The target is the YjbR protein from Paraburkholderia; the sequence shown may be only one domain of it.

Target sequence: MPSKIRNSLLWIFDAFEREPDYLCKRMFGCDAAYMDGLLCLVAADREKPFNGLLVCTSRDRHTALIEEMPALRPHPVLGKWLYVTQEDPEFEATAQHLSALVLARDPRVGVEPKPRKPRSARGNSVLPK

Starting binder sequence: SPEEEDFERLEELFKETPGAVEYIRKARRAYRRYRETGSEEALEELRRLLKFIRNMFKLMAEAGYNPEIISEALRLIKRLEKAVQ

In silico complex, binder last:
């Protein structure tokens, strides 16, 4: 092998490679799948709780997604997102189901990525909330 | 110590996020083992955990965590990383 496999979970994104609007990017030690400019999934091949598949979504979508894929749980650190650990016996089936949702452009999966910081260097953050 | 104060502040910032606090406490324990014993294994564990925590904070920013909290957290974790280089 010319180099070691960077992320053992990248197989989850294989079906996206035919899609013209798919992009895979390195994201802070993980790999992120974007579809149609939306951040959809993060494959995390690290220590718990970053050892599985993260579903980029909003809290209002949690109930519907969990009903459909009962192995999903709110991520214990990234609470807006859902998560299935690689150790879960339903991991592979859940990951394949999520891939199918992303291919179908299901609106329950995918969030707008964070914009780059504007030119302002002041550091005054806006109000809390 | 200044490092203990930084860990204390990090734990307070993330008191509502137990998954994050757990890693901060792990790093704090490795720091204490290193300080008490001089163990190179504890120091390597501490360096590994601090880098992991920094990446975790960056992912939290991507996931829409409060930017004021994350900005302070990143400042503290980077200061801790420098202190144990």

Every structure and every verdict on binding given here comes out of a computer model; none has been measured at the bench.

## L59Y with A61G

Start on helix 3 of the binder, where L59 nestles among the target's M27, F28, F50 and L78. Two positions along, A61 only grazes the target's K114. Say whether L59Y and A61G together raise binding. They don't; the model predicts that they lower it. Y59 gains hydrogen bonds to the backbone of M27 and F28 and still touches M27, C30, F50 and L78, while G61 touches nothing lasting. The binder also settles differently, and Y23 loses its hydrogen bond to the target's E47. Perhaps the larger, more polar tyrosine suits this greasy spot less well than leucine, though the pair can't be separated. The starting design remains the current lead.

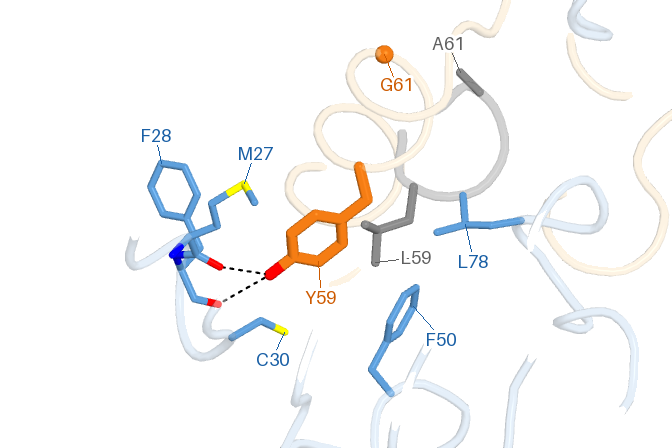
L59Y and A61G on the binder, old side chains in gray and new ones in orange, with target residues M27, F28, C30, F50 and L78 in blue. The close-ups each come from a single predicted structure, whose polar contacts are dashed; the text goes by what most predictions agree on, which may be fewer bonds.

## L59I, A61E and A63L

Return to the same stretch of helix 3. L59 and A61 are as before, and A63 rests against the target's L78 and W81. Does the triple variant L59I, A61E, A63L leave the binding affinity of the binder intact? No, predicted affinity drops. I59 keeps only C30 and F50, E61 finds no partner, and L63 reaches M27 and W81. The binder moves, and Y23 gives up its hydrogen bonds to E47 and to the backbone of K48. A likely reading is that leucine's shape at 59 fills the pocket better than isoleucine's, but three mutations arrive together. The current lead stays the starting design.

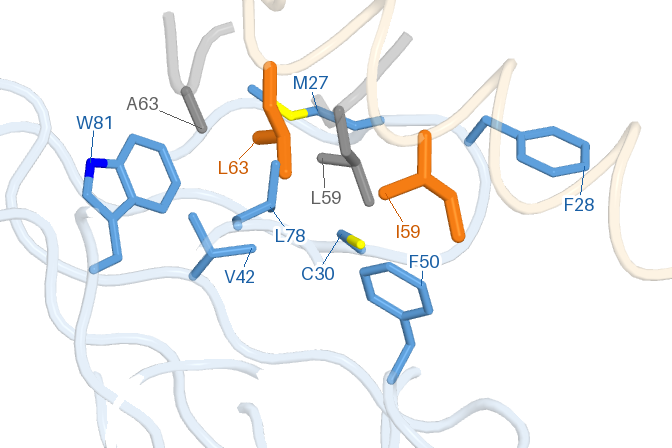
L59I and A63L beside target residues M27, F28, C30, V42, F50, L78 and W81.

## K26R, E44R and E62V

Now three mutations on two helices. K26, on helix 2, and E44, on helix 3, have no settled contact with the target. E62, also on helix 3, lies against F28 and K114. Suppose the binder carries all three: would it hold onto the target more firmly? Yes, more firmly, by the model's estimate. R26 forms a salt bridge with the target's E47, V62 sits against M27 and W81, and R44 still touches nothing. A fair inference is that new charge pairing and a greasier residue 62 both help, but nothing here isolates either one. This variant becomes the current lead.

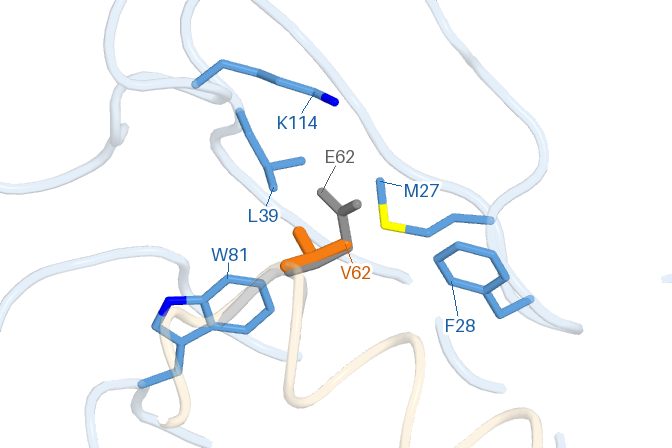
E62V with target residues M27, F28, L39, W81 and K114.

## R48W, F52K and M60L

What does helix 3 offer the target further along? R48 makes a salt bridge with E47, F52 leans on E47 and F50, and M60 covers V77 and L78. What happens to binding of the target when the binder carries R48W, F52K and M60L? Binding probably deteriorates, and by a large margin. The model finds no placement it trusts, so there are no new contacts to read. One plausible contributor is R48W, which removes a positive charge facing the acidic E47, yet the three mutations can't be told apart. The lead from K26R, E44R and E62V stands.

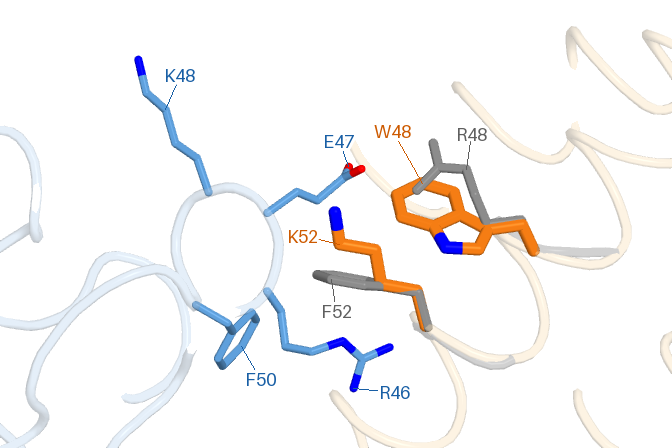
R48W and F52K, laid onto the earlier design's pose, near target residues R46, E47, K48 and F50.

## Y23V

Here is a single mutation, so whatever follows belongs to it. Y23, on helix 2, is busy: it hydrogen-bonds to E47 and to the backbone of K48, and it rests against E47, K48 and P49. How would Y23V change the binder's engagement with the target? It strengthens engagement, according to the prediction. That may surprise you, because V23 merely brushes P49. The binder shifts, though. The backbones of G19 and the target's P76 now hydrogen-bond, A20 meets V77, and Y65 hydrogen-bonds to the backbone of V77, while A63 leaves L78. Perhaps these contacts repay the loss; the contact list alone doesn't prove it. Y23V joins the current lead.

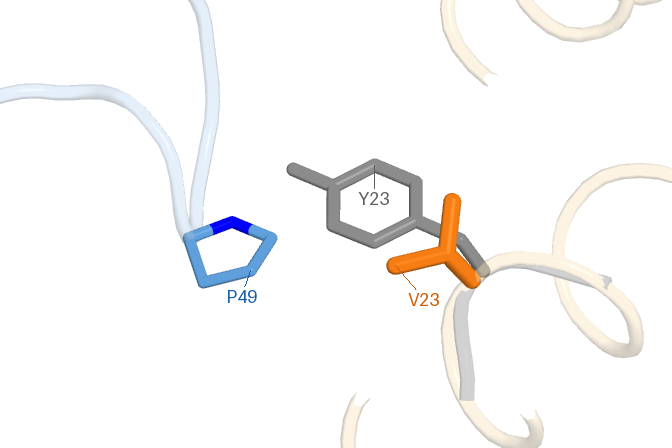
Y23V beside target residue P49, with the old binder laid onto the new pose.

## T17Y with K58V

T17 sits in a loop, touching the target's V77. K58, on helix 3, lies along F28. Say whether T17Y and K58V raise binding. They don't; they are predicted to lower it greatly. No dependable pose emerges, so the contacts can't tell us why. Tyrosine is much larger than threonine, and valine is shorter than lysine and uncharged, so either swap might disturb the fit. Which one matters more stays open. The lead with Y23V is kept.

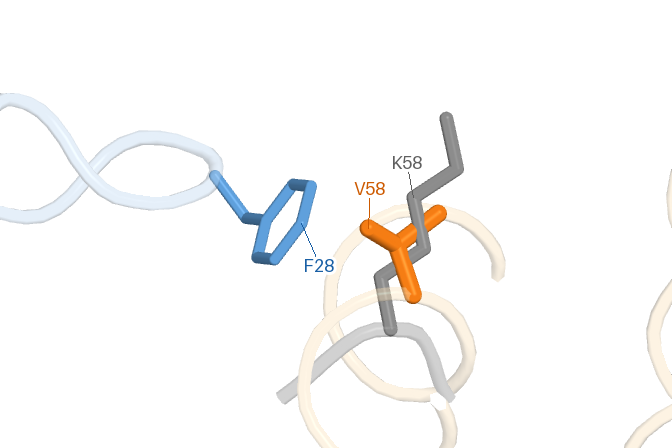
K58V, laid onto the earlier design's pose, near target residue F28.

## N55K

Another single mutation, again on helix 3. N55 sits against the target's F28. Does N55K leave the binding affinity of the binder intact? No, affinity drops in the model's ranking. K55 still touches F28, so contact isn't lost. What changes is charge: the lysine lies close to the target's R46, also positive. Repulsion between the two is the likely reason. The current lead keeps N55.

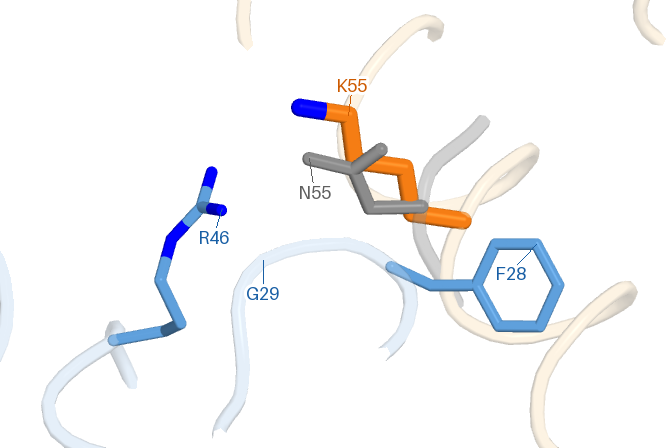
N55K with target residues F28, G29 and R46.

## L59M, G64A and Y65W

Back to L59, which in the current lead touches M27, F28 and F50. Beyond the helix, in a loop, G64 skims P128, while Y65 hydrogen-bonds to the backbone of V77 and G79 and also meets L78, V126, L127 and P128. If the binder carried L59M, G64A and Y65W, would it hold onto the target more firmly? No, far less firmly, the model suggests. It can't settle on a pose, and so offers no new contacts. Tryptophan lacks tyrosine's hydroxyl and is bulkier, which may upset a well-connected spot, but the three mutations share the blame. The lead is unchanged.

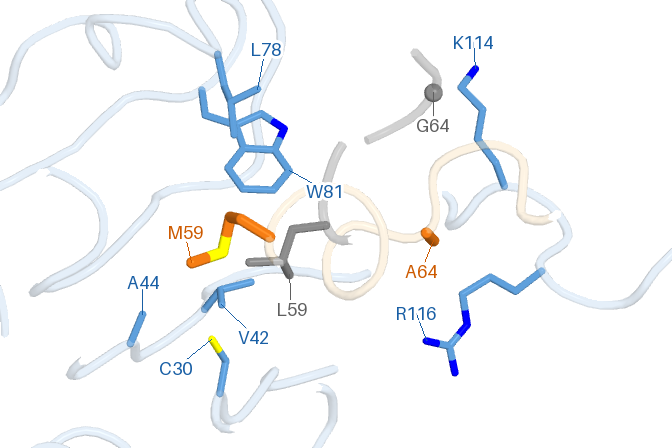
L59M and G64A near target residues C30, V42, A44, L78, W81, K114 and R116.

## F14Y with F52R

F14, on helix 1, touches the target's V126. F52, on helix 3, now covers R46, E47, P49 and F50. What happens to binding when the binder carries F14Y and F52R? Binding probably stays level. Y14 loses its hold on the target. R52 makes a salt bridge with E47 and hydrogen-bonds to the backbone of K48. The binder shifts, A20 leaves V77, and Y65 turns from the backbone of V77 to K80. It seems that arginine's charge near E47 can offset the lost aromatic surface. With no predicted gain, neither mutation is carried forward.

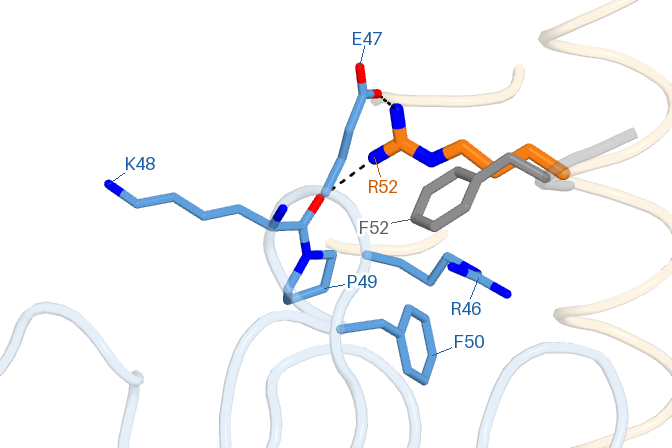
F52R among target residues R46, E47, K48, P49 and F50.

## A63I with G64A

At the end of helix 3, A63 touches W81, and its neighbor G64 skims P128. How would A63I and G64A change the binder's engagement with the target? They weaken it severely, on the model's account. Once more there is no pose to rely on. Both mutations add bulk, and the likeliest guess is that this tight corner has little room for it. The pair leaves open which residue is more sensitive. The current lead keeps A63 and G64.

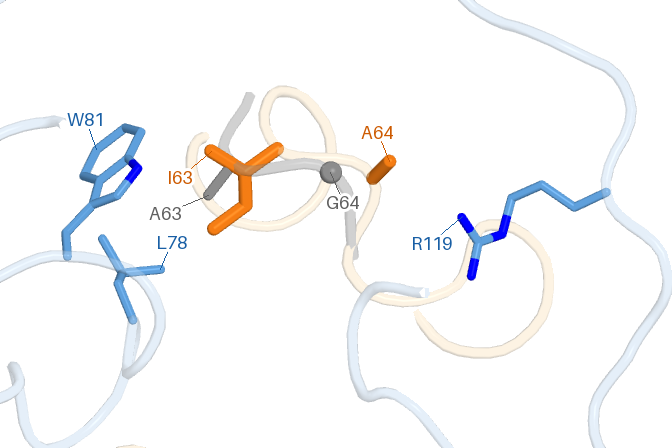
A63I and G64A, laid onto the earlier design's pose, near target residues L78, W81 and R119.

## K58Q with M60T

Two more positions on helix 3: K58 lies along F28, and M60 covers V77 and L78. Say whether K58Q and M60T raise binding. They don't; predicted binding falls sharply. The model reaches no trustworthy arrangement. Threonine is smaller and more polar than methionine, so it probably covers the greasy V77 and L78 less well, while glutamine gives up lysine's charge. The two effects can't be divided. The lead stays put.

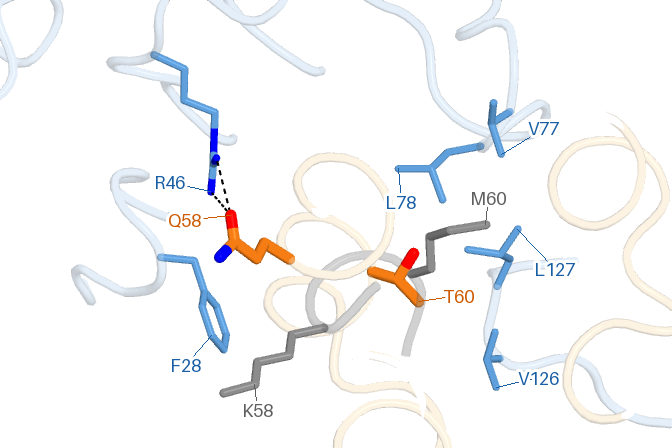
K58Q and M60T with target residues F28, R46, V77, L78, V126 and L127.

## D6I with T17V

D6, on helix 1, has no lasting contact with the target. T17, in its loop, still touches V77. Does the variant with D6I and T17V leave the binding affinity of the binder intact? No, affinity actually increases in the prediction. I6 remains out of contact, V17 stays against V77, and N66 gains a hydrogen bond to the backbone of the target's G123. Valine is greasier than threonine, which may suit V77, though D6I could also contribute. Both mutations enter the current lead.

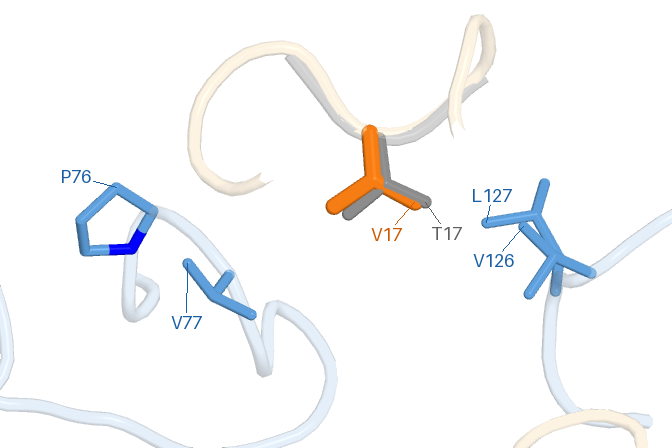
T17V beside target residues P76, V77, V126 and L127.

## E16A, L49V and F52L

Three positions now. E16, in a loop, hydrogen-bonds to S125 and touches S125 and L127. L49, on helix 3, only grazes E47, and F52 covers R46, E47, P49 and F50. With E16A, L49V and F52L, would the binder hold onto the target more firmly? No, about as firmly as before, the model estimates. A16 keeps L127 but loses S125, V49 still grazes E47, and L52 keeps E47 and F50. Leucine is still greasy, which may be enough at 52. The current lead is retained.

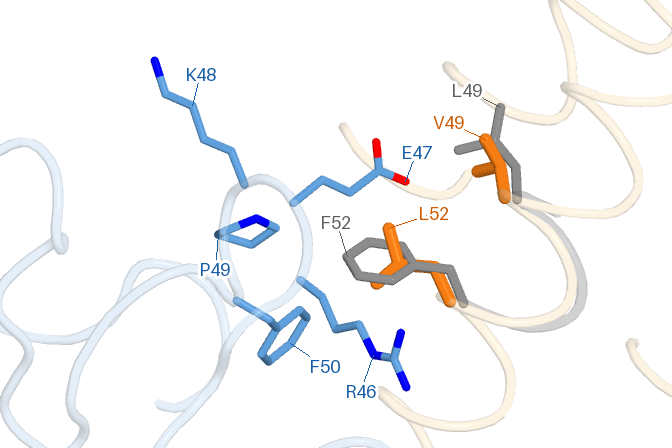
L49V and F52L with target residues R46, E47, K48, P49 and F50.

## L59A with Y65A

L59 still touches M27, F28 and F50. Y65 still hydrogen-bonds to the backbone of V77 and G79 and meets L78, V126, L127 and P128. What happens when both become alanine? Binding probably deteriorates badly. No convincing pose comes back. Alanine is too small to replace either side chain's contacts, so the loss is easy to imagine, but the pair doesn't say how it is shared. The lead is untouched.

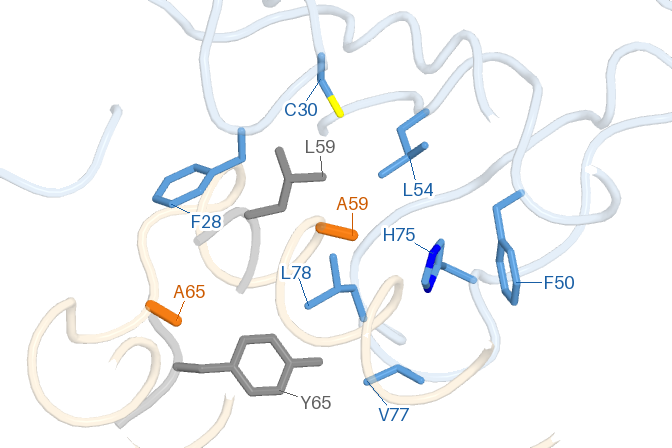
L59A and Y65A with target residues F28, C30, F50, L54, H75, V77 and L78.

## A42V

A42 sits on helix 3, away from the target. How would A42V change the binder's engagement? It leaves engagement unchanged, as far as the model can tell. V42 touches nothing on the target either. The hydrogen bond from N66 to the backbone of G123 disappears, apparently at little cost. A small change far from the interface plausibly does little. The current lead keeps A42.

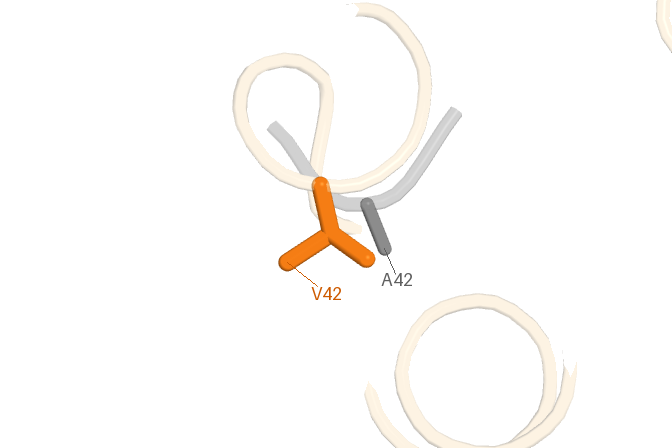
A42V on the binder, with no target residue close enough to be drawn.

## V17N with E45D

V17 rests against the target's V77, and E45, on helix 3, touches nothing there. Say whether V17N and E45D raise binding. They do, in the model's ranking. N17 hydrogen-bonds to the backbone of V77, and D45 remains out of contact. Some contacts vanish: F14 leaves V126, and E16 loses S125 and L127. Asparagine's polar side chain probably helps by reaching the backbone, but E45D comes along with it. Both mutations are kept.

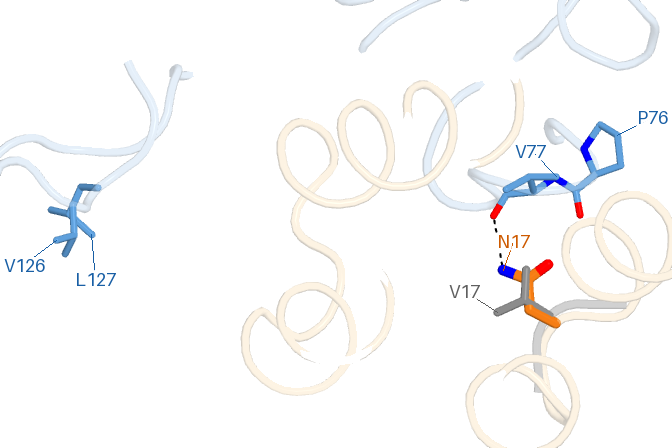
V17N beside target residues P76, V77, V126 and L127.

## The best design and its lessons

This last variant is the best overall, predicted to bind far better than the starting design. It carries D6I, T17N, Y23V, K26R, E44R, E45D and E62V.

Final binder sequence: SPEEEIFERLEELFKENPGAVEVIRRARRAYRRYRETGSEEALRDLRRLLKFIRNMFKLMAVAGYNPEIISEALRLIKRLEKAVQ

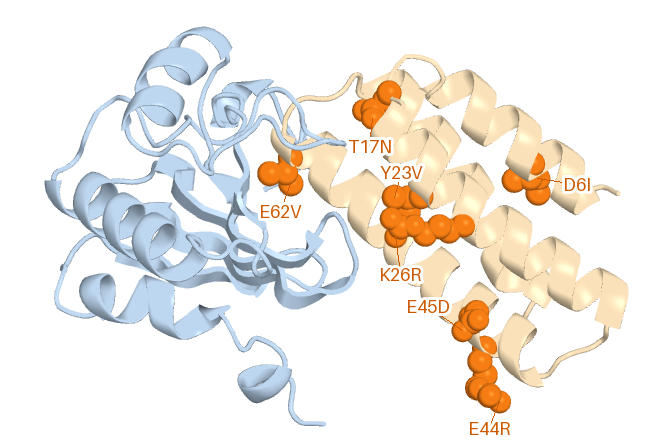
The whole final complex, target in pale blue and binder in pale orange, with side chains that differ from the start as orange spheres.

So what does this target want from a binder? The predictions favor a helix 3 that lays greasy side chains over M27, F28, F50, V77 and L78. Leucine at 59 outlasts tyrosine, isoleucine, methionine and alanine, and methionine at 60 outlasts leucine and threonine, though always in combined variants. Position 52 is more forgiving: leucine or arginine holds level in mixed variants. Valine at 62 belongs to a favored trio.

Around the acidic E47, positive charge looks useful: R48 keeps its salt bridge, and R26, now hydrogen-bonded to the backbone of K48, stays nearby. Beside R46, avoid adding more; N55K tests that alone. Keep lysine at 58, since valine and glutamine both appear in much weaker variants. At 17, valine and then asparagine accompany gains, while tyrosine accompanies a steep loss. Near W81, keep A63 small and G64 unchanged, and leave Y65 alone, with the caution that these too were tested only in company. Finally, Y23V teaches on its own that a residue rich in contacts isn't always one the predictions favor keeping.